The target was a glutaredoxin domain-containing protein from Eubacteriales.

Target sequence: MGDYHVTLFVSPWNKTGCDEAKDFLENRGIQYVEKNTQDHGARGELIKKTGGLDTPTLVVNGHTVVGYLPNKWEHLLSEEPLELT

Starting nanobody, numbered sequentially along the chain: QVQLQESGGGLEQPGGSLRLSCATSGVISGLRGIGWYRQAPGKQRELVATFIRRGSTYYADFVEGRFTISRDNAKNTVYLQMNGLRPEDTAVYYCHALVWDSVLGLIIEYWGQGTQVTVSS

Computed backbone of the complex, before any changes:
Amino acid sequence: MGDYHVTLFVSPWNKTGCDEAKDFLENRGIQYVEKNTQDHGARGELIKKTGGLDTPTLVVNGHTVVGYLPNKWEHLLSEEPLELT
Amino acid sequence: QVQLQESGGGLEQPGGSLRLSCATSGVISGLRGIGWYRQAPGKQRELVATFIRRGSTYYADFVEGRFTISRDNAKNTVYLQMNGLRPEDTAVYYCHALVWDSVLGLIIEYWGQGTQVTVSS
Repeated sequence: MGDYHVTLFVSPWNKTGCDEAKDFLENRGIQYVEKNTQDHGARGELIKKTGGLDTPTLVVNGHTVVGYLPNKWEHLLSEEPLELT
Repeated sequence: QVQLQESGGGLEQPGGSLRLSCATSGVISGLRGIGWYRQAPGKQRELVATFIRRGSTYYADFVEGRFTISRDNAKNTVYLQMNGLRPEDTAVYYCHALVWDSVLGLIIEYWGQGTQVTVSS
């Protein structure tokens, strides 16, 4: 049993929404990798995962959620990591 | 359920051209991207070109202007025009769609069966 693989995509163009997303994860003690879409690699990755540049976007064990959806985020983060892919 | 069917693969010489087609099962609700990936033997599947939201396109760096993605919305078909083919373009090419499922709150990926492109060395 290991850690969840949590990635949060953020951008300066939606500071309010991205700050809410960071607060959500940090208030719950969730460790995550932050990727900022100003970085070209992170932009390409977000495009590949979502078809766009919407932020915040959360990836939890391969499940991708576009937008700050706290009920969905809570659900995914409370599940045991049974499989990847 | 989204269904994707590729066609147009084949054998070409270096410098040659092919046009791949991907027919979809109809208008796709929640579509966020549709395009092409490829997988060469022993390699991971990689993005080639895709339409993204608002009609923009994204191309992998290795395309170097040689491939062009296009679409015919009346036929629900996406094309990949491949020019300047090289032996390293040899791969199975897959049509790929990204769909936002509002009920699940998740991005769902759909894949075609693939079409083989072989460029002789």

All structures and binding effects described here were predicted by computation, not measured.

In the first round, Y58V+L106H was predicted to diminish binding sharply. In the starting design, which served as the baseline, Y58 in CDR2 lay against target G44 and I47, and L106 in CDR3 against target H63 and K72. The variant could not be placed reliably on the target. A shorter side chain at 58 or a more polar one at 106 may have weakened this packing.

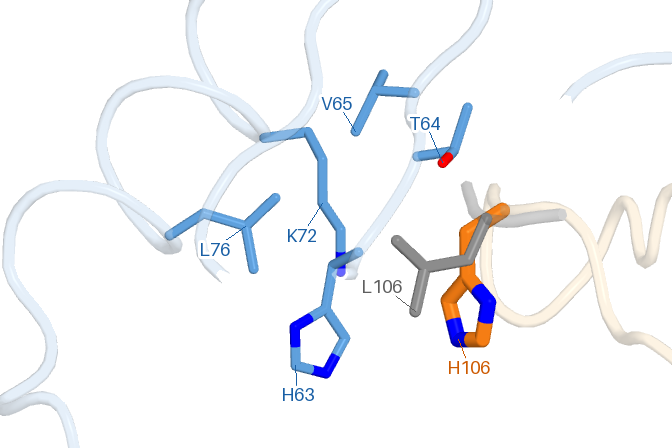
L106H overlaid on the baseline pose near target H63 and K72, with the old side chain in gray, the new one in orange and target residues in blue. Each close-up shows one of several predicted models, with close polar atoms joined by dashes; the text follows the consensus of the predictions, so the two can differ.

R32F+Y58F was expected to reduce affinity greatly. R32 in CDR1 had formed a salt bridge with target D54, hydrogen-bonded to the backbone of target T50 and touched T50 and V66. No dependable complex emerged. Phenylalanine offers neither charge nor a side-chain hydrogen-bond donor, making position 32 the likelier cause, since Y58F removed only a hydroxyl.

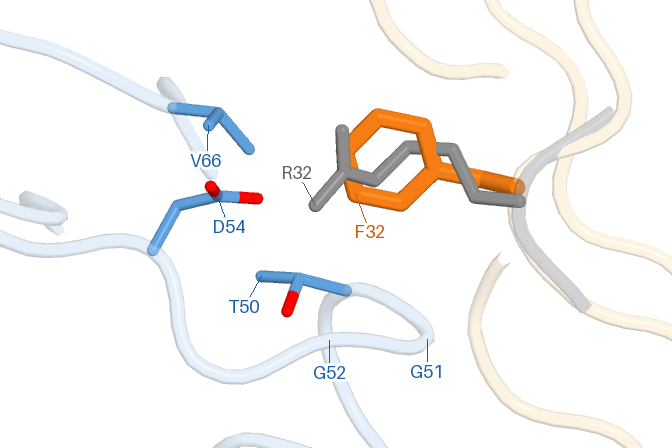
R32F overlaid on the baseline pose near target T50, D54 and V66.

With R53K+Y58K, predicted binding was much reduced. R53 in CDR2 had also paired with target D54, while its backbone bonded to that of target G51. The variant's position on the target was uncertain. Lysine keeps the charge but lacks arginine's reach and forked hydrogen-bonding group, and at 58 it put a charge beside the nonpolar target I47. Either could have mattered.

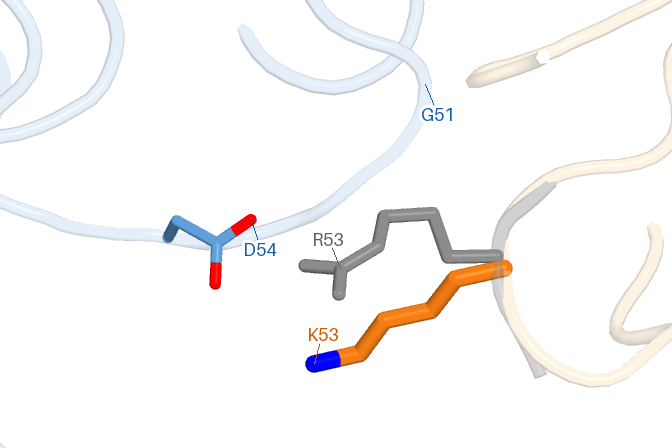
R53K overlaid on the baseline pose near target G51 and D54.

R32P+R53P was predicted to be very harmful. It removed both arginines that engaged target D54, and no credible binding mode remained. Proline also restricts the backbone and has no amide hydrogen, so distorted loops may have compounded the loss of charge.

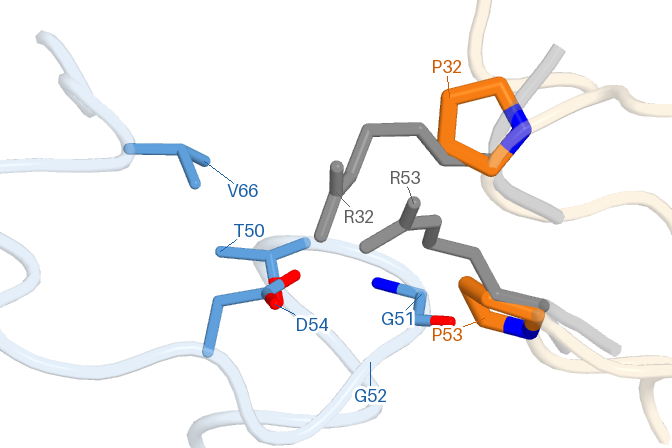
R32P+R53P overlaid on the baseline pose near target T50, G51 and D54.

The next round, L106F+I107L, brought a large drop in predicted binding. Next to L106, CDR3 residue I107 had rested on target T50, T64 and V66, its backbone bonded to the strand at T64. The model could not settle on a complex. Both changes kept hydrophobic character, which suggested a problem of shape: a bulkier ring at 106, or loss of the strand-favoring beta branch at 107.

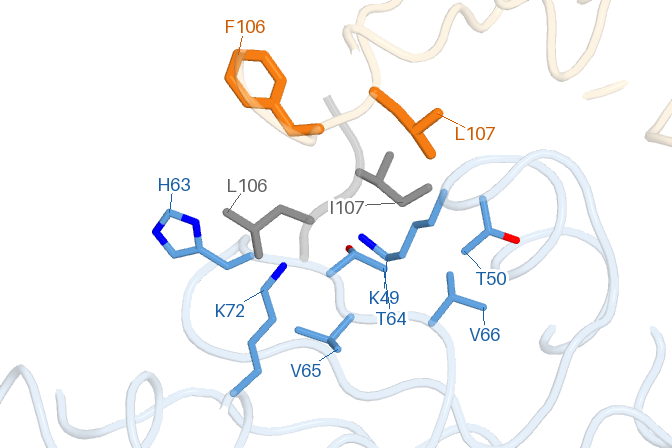
L106F+I107L near target T50, H63, T64 and V66.

L98N+S102E, both in CDR3, was predicted to boost binding. L98 had simply leaned on target K49 and T50. N98 hydrogen-bonded to the backbone of target K48, K49 and G51 and fitted against T50 and G51. Backbone groups at the end of a helix often lack partners, so a small amide plausibly suited this site, although the two changes were not tested apart. Position 102 had no lasting contact before or after. Elsewhere, binder R32 gained contact with target G51, and binder I52 with target L53. This variant became the baseline.

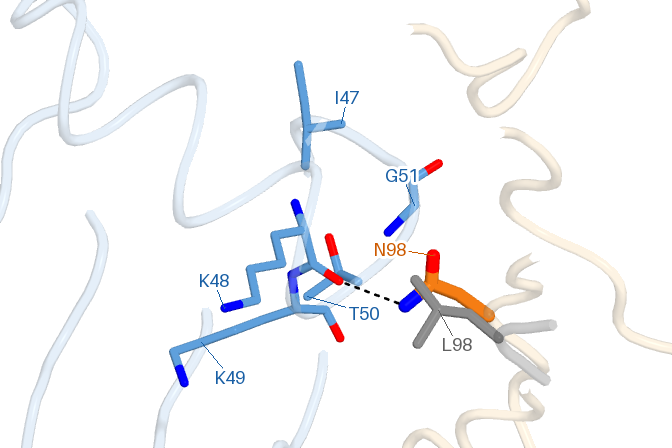
L98N near target K48, K49, T50 and G51.

For H96W+N98Q, the expected affinity fell steeply. H96 in CDR3 had only grazed target K48, beside the hydrogen bonds made by N98. No trustworthy arrangement was found. Glutamine's extra carbon may have displaced the amide from its partners, or tryptophan may have crowded the site.

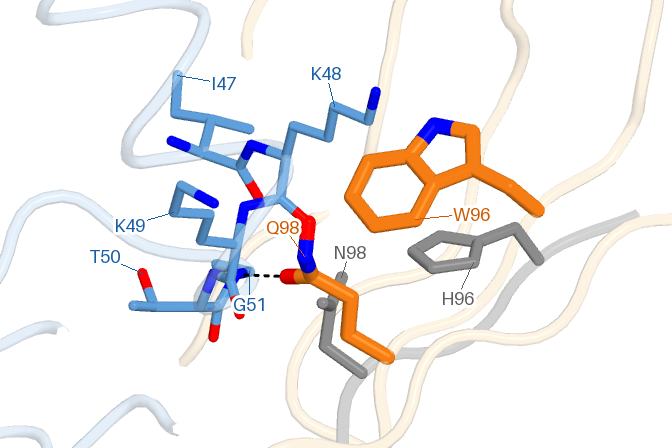
H96W+N98Q near target K48, K49, T50 and G51.

R32K+I107L was predicted to diminish binding severely. It altered the binder's partner for target T50 and D54 together with the residue lying along target T64, and left the complex poorly defined. Both changes were chemically conservative, suggesting that at least one of these positions needed a particular geometry.

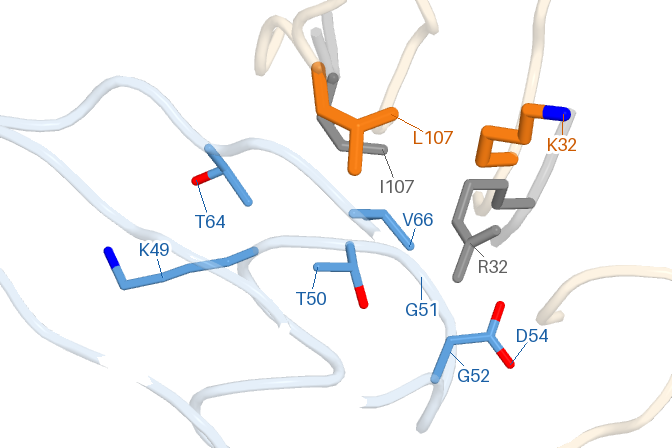
R32K+I107L near target T50, D54, T64 and V66.

Predicted binding was also far lower with R32K+Y58R, which again gave no reliable placement. Y58, now touching only target I47, was exchanged for a charged residue. The recurrence of R32K hinted that lysine could not reach both target D54 and the T50 backbone as arginine did, but the change was never tested alone.

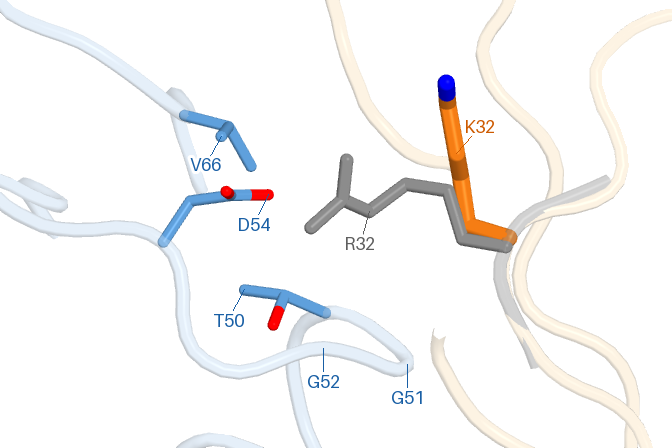
R32K overlaid on the baseline pose near target T50, G51 and D54.

R54G+I108V was expected to enhance affinity markedly. Neither position 54 in CDR2 nor 108 in CDR3 touched the target consistently, before or after, so contacts did not explain the gain. Each adjoins an interface residue, R53 or I107, and an effect on loop shape was possible. Both changes were carried into the baseline.

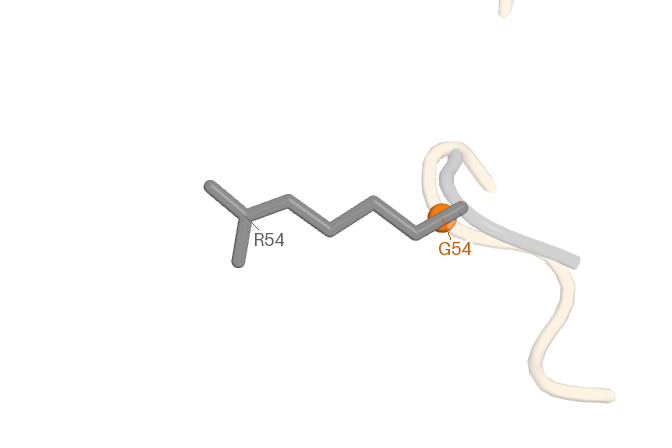
R54G, with no target residue close enough to be drawn.

G33D+I52L was predicted to be strongly harmful. G33 in CDR1 had brushed target G51, and I52 in CDR2 had nestled against target I47, G51 and L53. The variant had no well-supported binding mode. Adding a charged side chain where glycine approached the target backbone seemed the more disruptive change, as leucine differs from isoleucine only in branching.

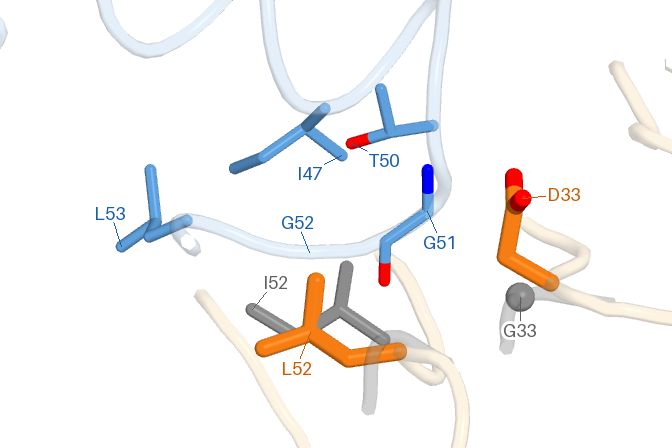
G33D+I52L near target I47, G51 and L53.

Y58T+W100G left predicted binding essentially unchanged. T58 only skimmed target R43 and I47, and G100 in CDR3 gave up the tryptophan's packing against target V65, V66 and L69. Binder Y37, H96 and E109 closed on target K48, while binder R32, L47 and R53 lost packing with target G51, K48 and D54, respectively. Neither aromatic ring appeared essential, though the new contacts may have offset their loss. The baseline was retained.

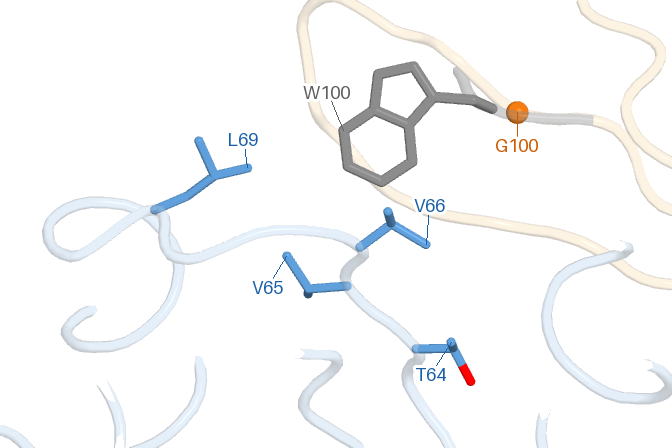
W100G near target V65, V66 and L69.

With I52L+I107V, predicted binding was improved. L52 touched only target I47. V107 kept target T50 and the backbone bond to T64 but lost packing with T64 and V66. Valine preserves the beta branch, which may explain why it was tolerated where variants with leucine at 107 were not. The shift toward target K48 seen in the previous round recurred, with the same losses, so it could not alone explain the gain. This variant became the baseline, and its tolerance of L52 pointed to G33D as the earlier liability.

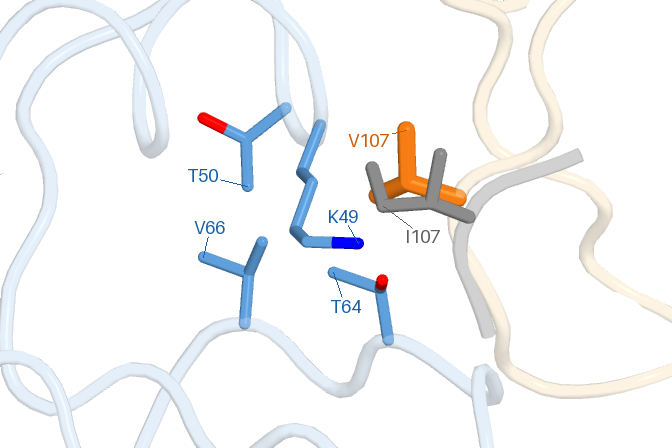
I107V near target T50, T64 and V66.

L52V+Y58L was predicted to be harmless, with no clear benefit. V52 made only glancing contact with target I47 and G51, L58 took over the tyrosine's contact with I47, and binder E109 additionally met target K49. This patch apparently accepted several nonpolar shapes. The baseline did not change.

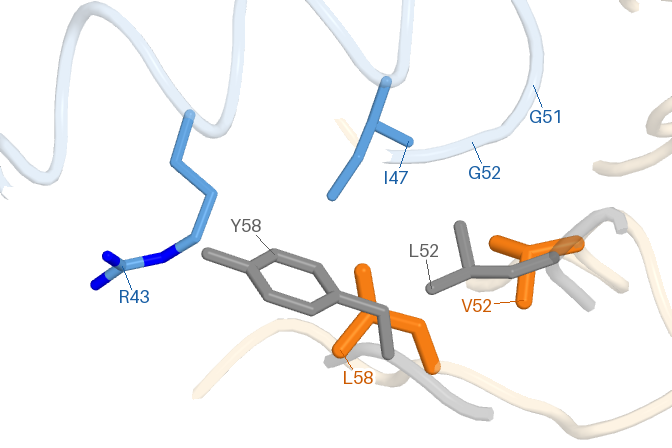
L52V+Y58L near target R43, I47 and G51.

S29D+E109D was expected to reduce affinity substantially. E109 in CDR3 had lain against target K48 and formed a salt bridge with it, whereas D109 made no persistent contact. Position 29 in CDR1 stayed clear of the target in both designs. Aspartate was probably too short to reach the lysine, although an indirect effect of S29D could not be excluded.

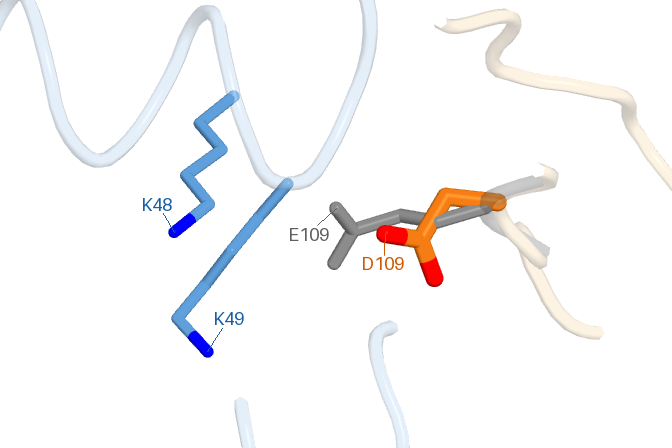
E109D near target K48 and K49.

R32G+L52F caused a large loss of predicted binding. Glycine removed the side chain that linked target T50 and D54, and phenylalanine added bulk beside target I47. No convincing complex was obtained, as with every other variant that replaced R32, and the baseline stood.

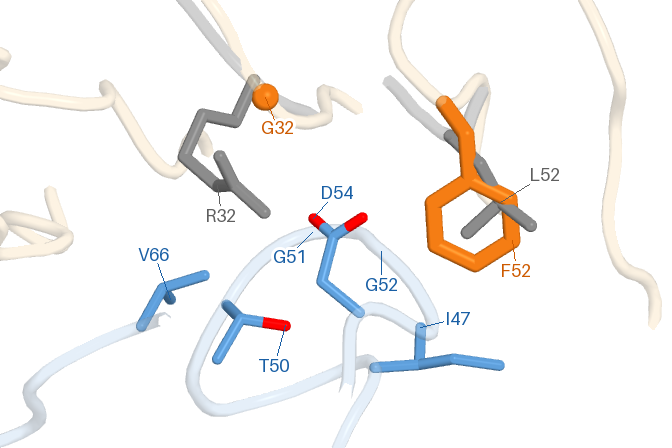
R32G+L52F overlaid on the baseline pose near target I47, T50 and D54.

The best design carried I52L+R54G+L98N+S102E+I107V+I108V. Its interface was modelled with confidence, and its predicted binding was greatly improved over the start.

Final nanobody: QVQLQESGGGLEQPGGSLRLSCATSGVISGLRGIGWYRQAPGKQRELVATFLRGGSTYYADFVEGRFTISRDNAKNTVYLQMNGLRPEDTAVYYCHANVWDEVLGLVVEYWGQGTQVTVSS

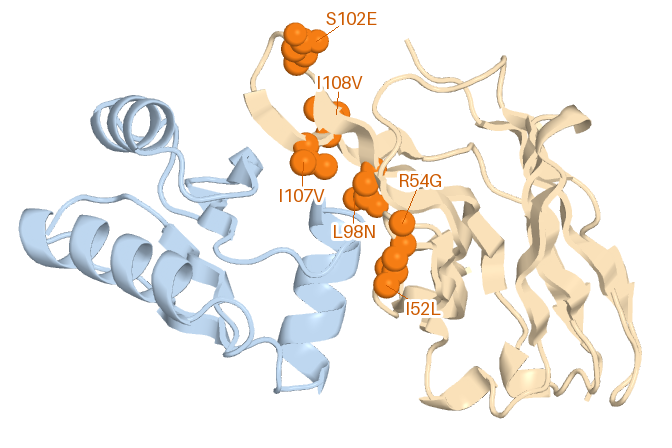
The final complex, with the target in pale blue, the binder in pale orange and side chains that differ from the start as orange spheres.

Overall, the predictions favored a binder that gripped the end of the target helix, from I47 into the loop at G51, along with target D54 and the strand at T64. On the binder, this meant arginines at 32 and 53 for target D54, a short amide at 98 for the exposed backbone, and glutamate at 109 for target K48, supported by Y37, H96 and W111. A beta-branched residue at 107 suited the strand, with L106 against target H63 and L104 hydrogen-bonded to target K72. Medium nonpolar side chains at 52 and either tyrosine or leucine at 58 suited target I47, while W100 appeared dispensable. Away from the contacts, the pairing of G54 with V108 was strongly favored.

The predictions argued against replacing either arginine, even with lysine, against lengthening 98 or shortening 109, and against leucine at 107, aspartate at 33, and bulkier rings at 52, 96 or 106. Because every change was tested in a pair, these preferences for individual positions remained inferences.